Designing a nanobody against a Sphingobium TusA family protein

The site on this TusA family sulfurtransferase from Sphingobium poses a mixed chemical problem: hydrophobic side chains lie among polar and charged ones, and a binder has to cover the former without stranding the latter. All structures and outcomes here come from computation rather than measurement.

Target sequence: MTPRKSAEASPLTVDTRGMRCPWPVLRAARAMRESDHVVLLADDPIALKDVPDMARARGWQCNLAQDEVTATFTLKK

Starting nanobody: QVQLQESGGGLVQAGGSLRLSCAASGGTSSIKAMGWFRQAPGKEREFVAASRTSIDITYYADSVRGRFTISRDNAKNTVYLEMNSLKPEDTAVYYCAAQTSLSLRVSSPEKYAFWGQGTQVTVSS

Computed backbone of the complex, before any changes:
Amino acid sequence: MTPRKSAEASPLTVDTRGMRCPWPVLRAARAMRESDHVVLLADDPIALKDVPDMARARGWQCNLAQDEVTATFTLKK
Amino acid sequence: QVQLQESGGGLVQAGGSLRLSCAASGGTSSIKAMGWFRQAPGKEREFVAASRTSIDITYYADSVRGRFTISRDNAKNTVYLEMNSLKPEDTAVYYCAAQTSLSLRVSSPEKYAFWGQGTQVTVSS
């Protein structure tokens, strides 16, 4: 039995923990030029606003999963 | 300054339901997250649930996951806590709290600058 969806490339993971504004957004934007599916790790609280704002402006899907230390964003075109 | 007012507490039988409300006023555009904490006699204040204001994500303590639901009405600057399947161990004073600086730590009371006066919830067996 064949899976319904085709195999997708692995997401491009961008780890920006330890970096502050504006670097999480800039690194994510750069990665989205190379991939349709990016996972961004950030620990700058400003990313909680800036990453979703960027995704909305670009028309990308943005989902956030978070523990108390790291925000994990999934960005898709 | 942000002011928070809880309502909806009361006495309920085990297995019952209550809905708490927390209305925010004064400087509400600065609110980054709203949360619920509770404190039973002789115990430390504990995290219950939180909701962020700018992104649709909610957090729950393990002890309430699946029974409690936090929701927010941004037009009214009000957060709600729907409490279902209540147990005697849910008996506590419930506090609404607000973060006015962005923080990853939603379960840490020291990250909340503003607090309501609390509303009593009593669950009888």

Numbering runs sequentially along each chain, not by an antibody scheme. The nanobody's CDR2 and CDR3 loops face the target's helical P45, L48 and P52, its strand residues L64 and Q66, and a loop carrying E68 and V69. Edited residues always belong to the binder, and the residues they touch belong to the target.

1. R52Y replaces a CDR2 arginine that packs on L48 and hydrogen-bonds to Q66, while S108R changes a serine grazing E68. Carrying both, the binder forms a far weaker predicted interaction than the starting design. No reliable pose emerges. Tyrosine may be unable to reproduce arginine's flexible reach to Q66, but either edit could be responsible.

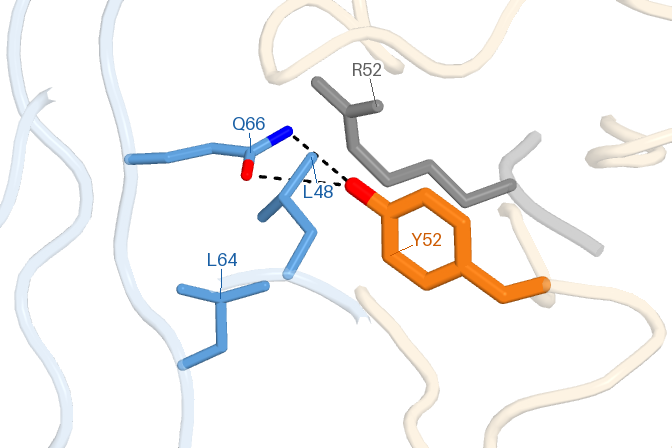
R52Y near target L48, L64 and Q66, with the old side chain gray, the new one orange and target residues blue. Throughout, dashed lines are the polar contacts of just the one model drawn; only those that persist from model to model count as bonds in the text.

2. In CDR3, S103G removes a side chain that brushes P45 and L48. L104M alters a leucine that lies against D43, L48, Q66 and V69 and makes a backbone hydrogen bond to Q66. Given these edits, the binder will likely bind much worse. Its placement becomes uncertain, perhaps because both substitutions add flexibility to a closely fitted segment.

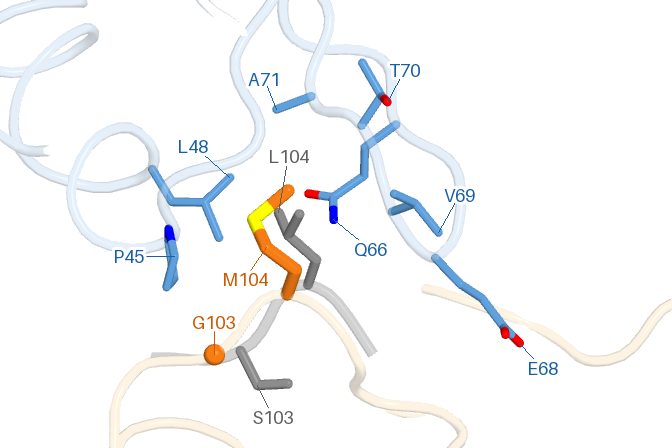
L104M and S103G with target P45, L48, Q66 and V69.

3. I57D changes a CDR2 isoleucine resting on L64, and L102P a CDR3 leucine covering P45, I46 and L48. In this variant, the predicted hold is far weaker, and the model settles on no convincing pose. A carboxylate beside leucine and a proline constraining the loop are both plausible costs.

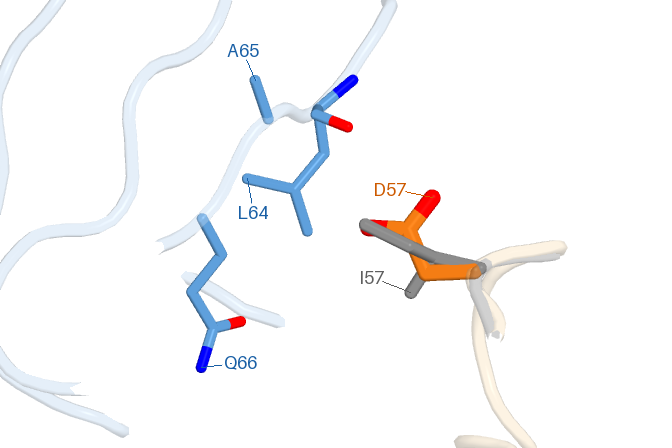
I57D, laid onto the earlier design's pose, near target L64 and Q66.

4. S54F enlarges a CDR2 serine that just reaches L48 and R56. V106Y replaces a CDR3 valine whose backbone hydrogen-bonds to E68. The pair greatly improves predicted binding and is carried forward. F54 packs on L48 and K49, while Y106 keeps the backbone bond and adds packing on E68. Both rings probably cover nonpolar surface, which even lysine and glutamate offer along their stems.

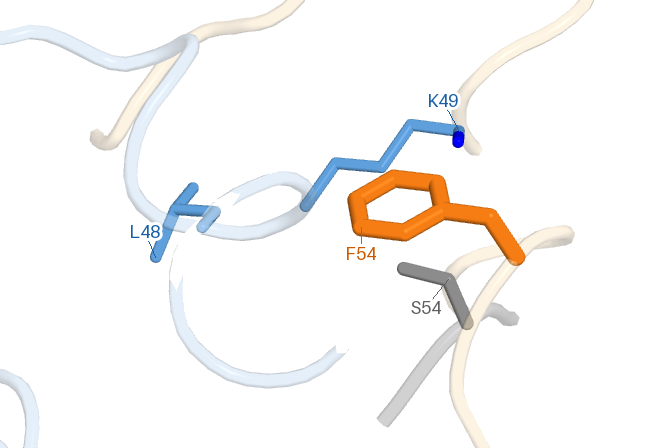
S54F beside target L48 and K49.

5. L102V shortens the leucine now resting on P45, and L104W enlarges the one among D43, L48, E68, V69 and T70. Against the best design so far, computed binding is judged far worse. There is no dependable pose to inspect; tryptophan may crowd its site, or valine may fall short of P45.

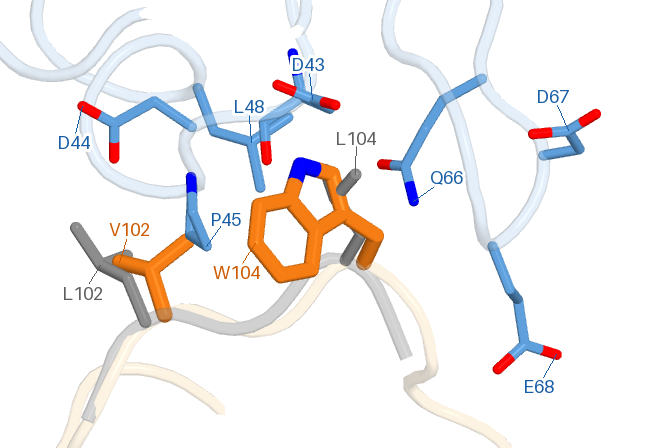
L104W and L102V, laid onto the earlier design's pose, near target D43, P45, L48 and E68.

6. L104I alone rearranges that same leucine's side chain. It yields a binder expected to grip much less firmly. Isoleucine retains L48, V69 and the backbone bond to Q66, but loses D43, E68 and T70. Since size and hydrophobicity hardly change, shape seems decisive: leucine branches farther from the backbone.

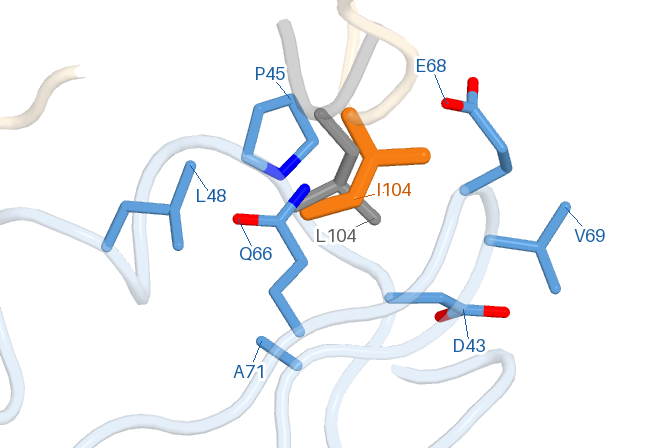
L104I among target D43, L48, Q66, E68 and V69.

7. F54Y adds a hydroxyl to the ring on L48 and K49, and Y106T removes the ring on E68. Carrying these, the binder forms a much weaker modelled interaction. Y54 keeps only K49, and T106 scarcely reaches E68, without the backbone bond. Both positions lose contacts, so the cost cannot be assigned to one.

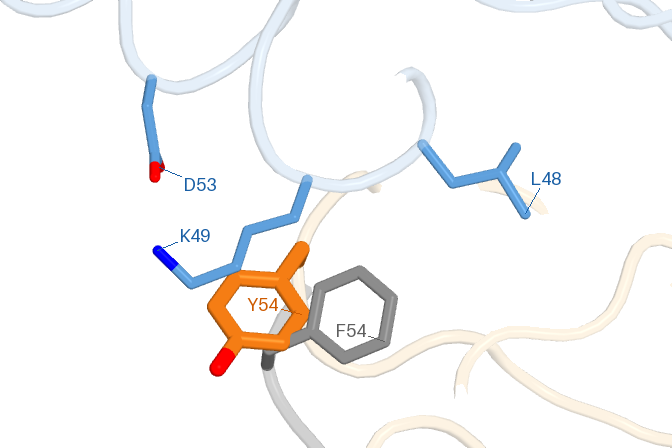
F54Y near target L48, K49 and D53.

8. F54I swaps the ring on L48 and K49 for a branched chain, while S103Y enlarges the serine skimming P45 and L48. With these edits, the binder will likely bind far worse. No trustworthy pose results, leaving lost coverage at 54 and crowding at 103 as possible explanations.

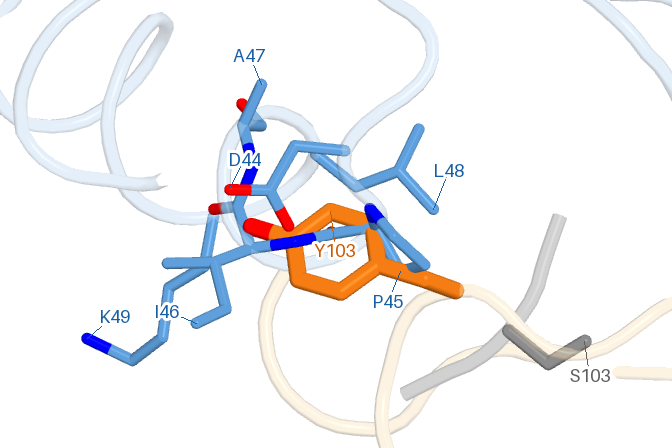
S103Y, laid onto the earlier design's pose, near target P45, I46 and L48.

9. Y59S removes a CDR2 tyrosine that hydrogen-bonds to Q66, and S103F puts a ring at the serine beside P45 and L48. The variant's predicted hold is much weaker, with no clear docking arrangement. Bulk at 103 is again a suspect, though the change at 59 confounds it.

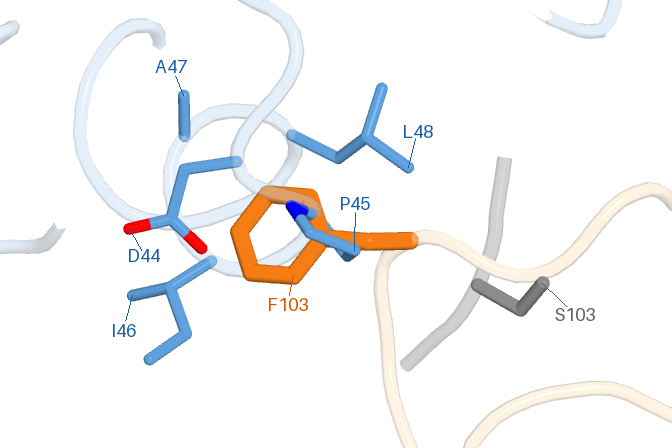
S103F, laid onto the earlier design's pose, near target P45, I46 and L48.

10. Y59F deletes the hydroxyl from the tyrosine bonded to Q66. S107P replaces a CDR3 serine that bonds to E68 through both backbone and side chain. Together they severely impair predicted binding, and the pose is unresolved. Proline has neither a backbone NH nor a hydroxyl, so the pair could remove several hydrogen bonds at once.

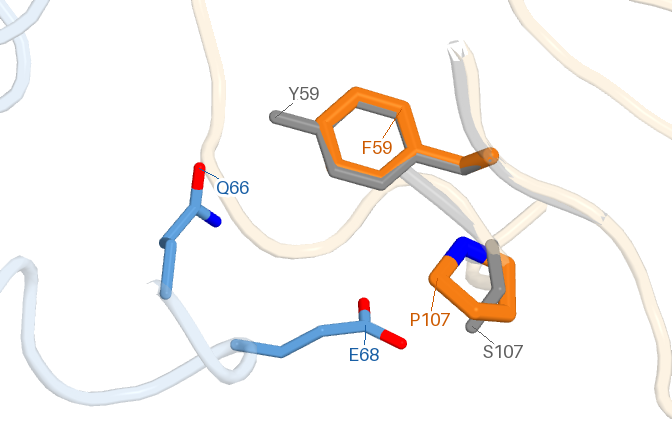
Y59F and S107P, laid onto the earlier design's pose, with target Q66 and E68.

11. I57S trims the isoleucine packed on L64. Its computed binding is judged better than that of the best design so far, and the edit is kept. Serine only grazes L64, but binder Y106 gains packing on Q66. The binder may settle differently without isoleucine, although the contacts do not fully explain the gain.

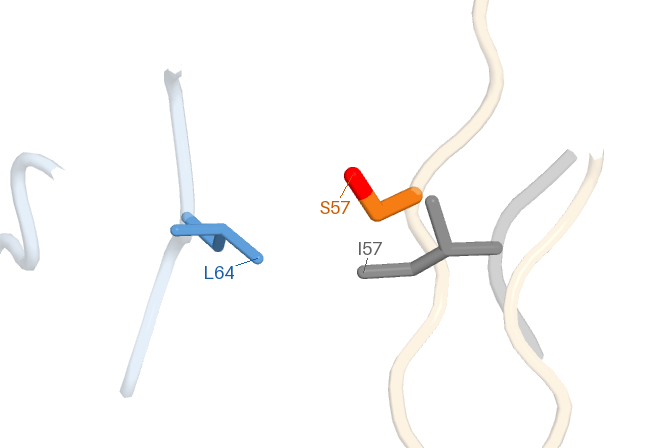
I57S beside target L64.

12. F54D replaces the phenylalanine that covers L48 and K49 and now makes a backbone hydrogen bond to R56. S103Y again enlarges the serine near P45 and L48. This yields a binder predicted to grip far less firmly, without a credible pose. Aspartate might pair with K49, but would be a poor cover for L48, and the tyrosine may contribute too.

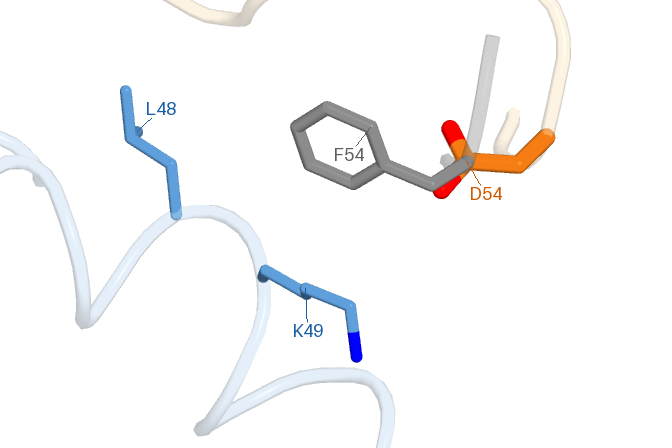
F54D near target L48 and K49.

13. I55V shortens a CDR2 isoleucine spanning P52 and L64, while S57K lengthens the serine grazing L64. Carrying both, the binder forms a weaker predicted interaction. K57 packs on L64 and hydrogen-bonds to its backbone, whereas V55 keeps only P52. The new contacts may not repay the lost hydrophobic bridge between helix and strand.

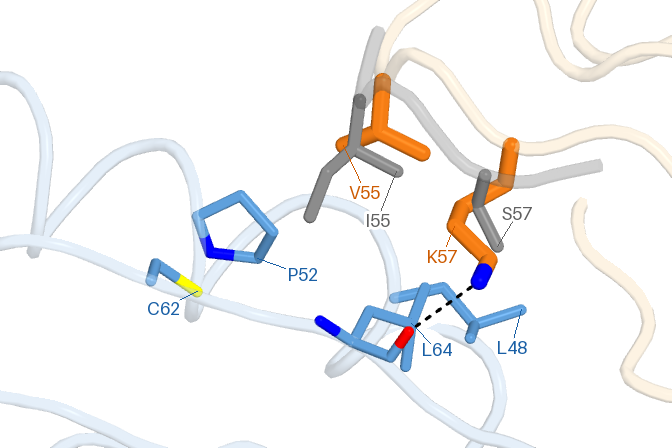
I55V and S57K with target L48, P52, C62 and L64.

14. Y106S removes the ring lying on Q66 and E68, at a position whose backbone also bonds to E68. With it, the binder will likely bind much worse. Serine hardly meets either residue, and the backbone bond disappears. Binder Y59 trades its Q66 bond for packing on E68, and binder L104 loses E68. The ring apparently steadies its neighbours as well as covering the target.

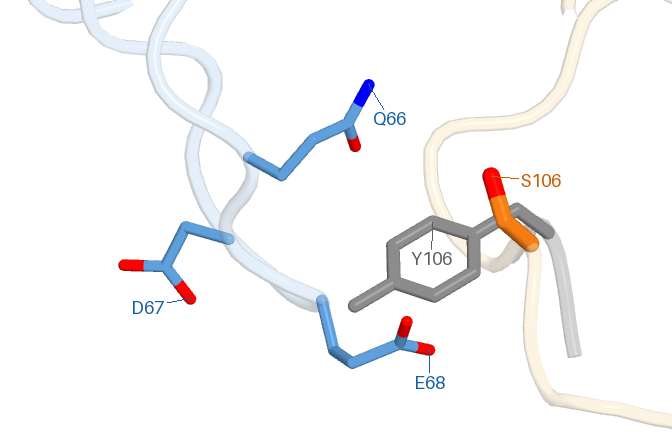
Y106S near target Q66, D67 and E68.

15. S107L replaces the serine doubly bonded to E68. In this variant, the modelled hold is weaker. Leucine keeps the backbone bond and packs on E68, but cannot make the side-chain bond. Binder R105 gains packing on E68 while binder L104 and Y106 lose it. The carboxylate seems better served by a small hydrogen-bond donor.

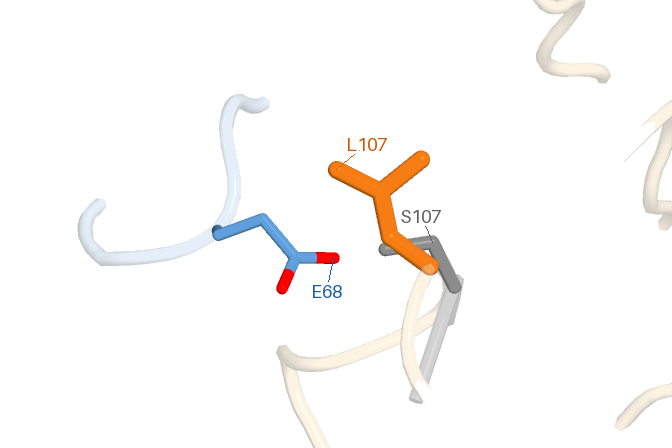
S107L beside target E68.

16. R52L replaces the arginine contacting L48 and Q66, and Y106W enlarges the ring on Q66 and E68. The combination sharply impairs predicted binding. W106 keeps its contacts and adds D67, but L52 merely brushes L64, and binder L104 loses its backbone bond to Q66. Losing two bonds to Q66 is a plausible cause, though neither edit is tested alone.

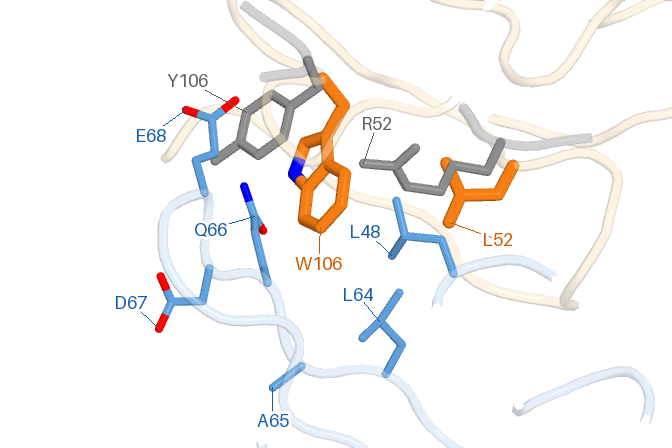
Y106W and R52L with target L48, L64, Q66, D67 and E68.

17. S103I alone changes the serine lightly touching P45 and L48. Against the best design so far, computed binding is judged far worse. Isoleucine makes no closer contact, while binder L104 gains P45 and loses E68. Serine may therefore support the loop's shape, which would also fit the results with glycine and the aromatics.

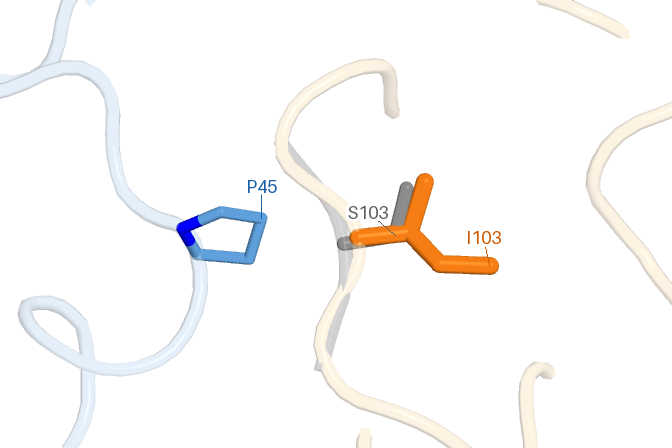
S103I near target P45.

18. S57W enlarges the serine grazing L64, and R105K changes a CDR3 arginine that just reaches E68. They yield a binder predicted to grip more firmly, and both are kept. W57 packs on L64 and Q66, K105 packs on E68 and hydrogen-bonds to its backbone, and binder Y106 adds D67. Binder Y59 loses its bond and packing with Q66, so these appear dispensable here. Either edit could supply the gain.

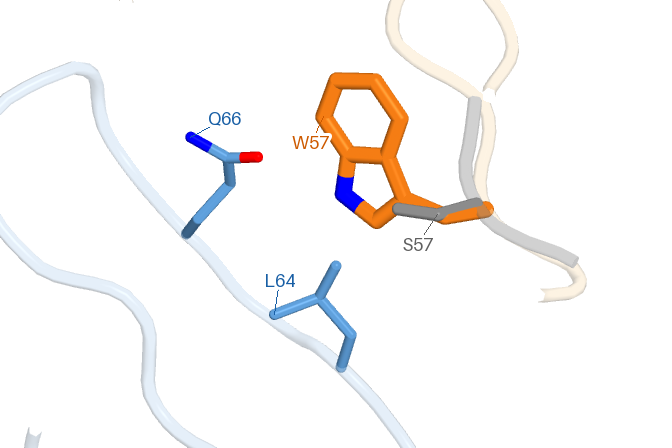
S57W beside target L64 and Q66.

The overall best design carries S54F, I57W, R105K and V106Y. It has a confidently modelled interface and is predicted to bind far better than the start.

Final nanobody: QVQLQESGGGLVQAGGSLRLSCAASGGTSSIKAMGWFRQAPGKEREFVAASRTFIDWTYYADSVRGRFTISRDNAKNTVYLEMNSLKPEDTAVYYCAAQTSLSLKYSSPEKYAFWGQGTQVTVSS

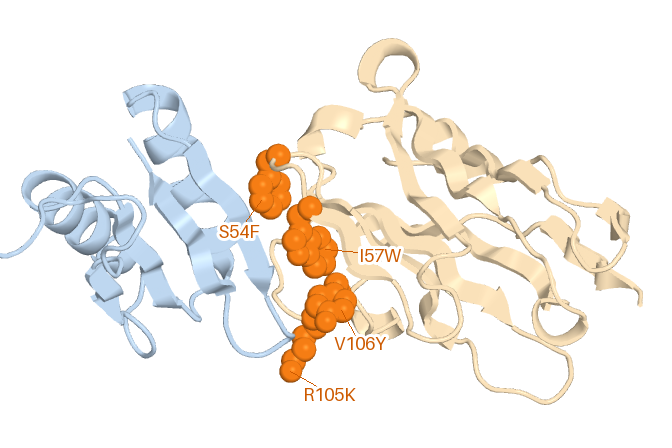
The final complex, with the target pale blue, the binder pale orange and side chains that differ from the start as orange spheres.

For this target, the predictions favor a closely fitted CDR3: leucine at 104 against target L48 and V69, serine at 103, an aromatic tyrosine at 106 over target Q66 and E68, and serine at 107 bonding to E68. Single edits support each choice. Backbone hydrogen bonds from 104, 106 and 107 tie this segment to the target.

With less certainty, because these positions change only in pairs, the predictions favor arginine at 52 reaching target Q66, phenylalanine at 54 on L48 and K49, isoleucine at 55 bridging P52 and L64, leucine at 102 on P45, and lysine at 105 beside E68. Position 57 follows no simple size rule, since serine and tryptophan both appear in improved designs. The changes to avoid are reshaping the leucine at 104, adding bulk at 103, shrinking 106 and giving up the hydroxyl at 107.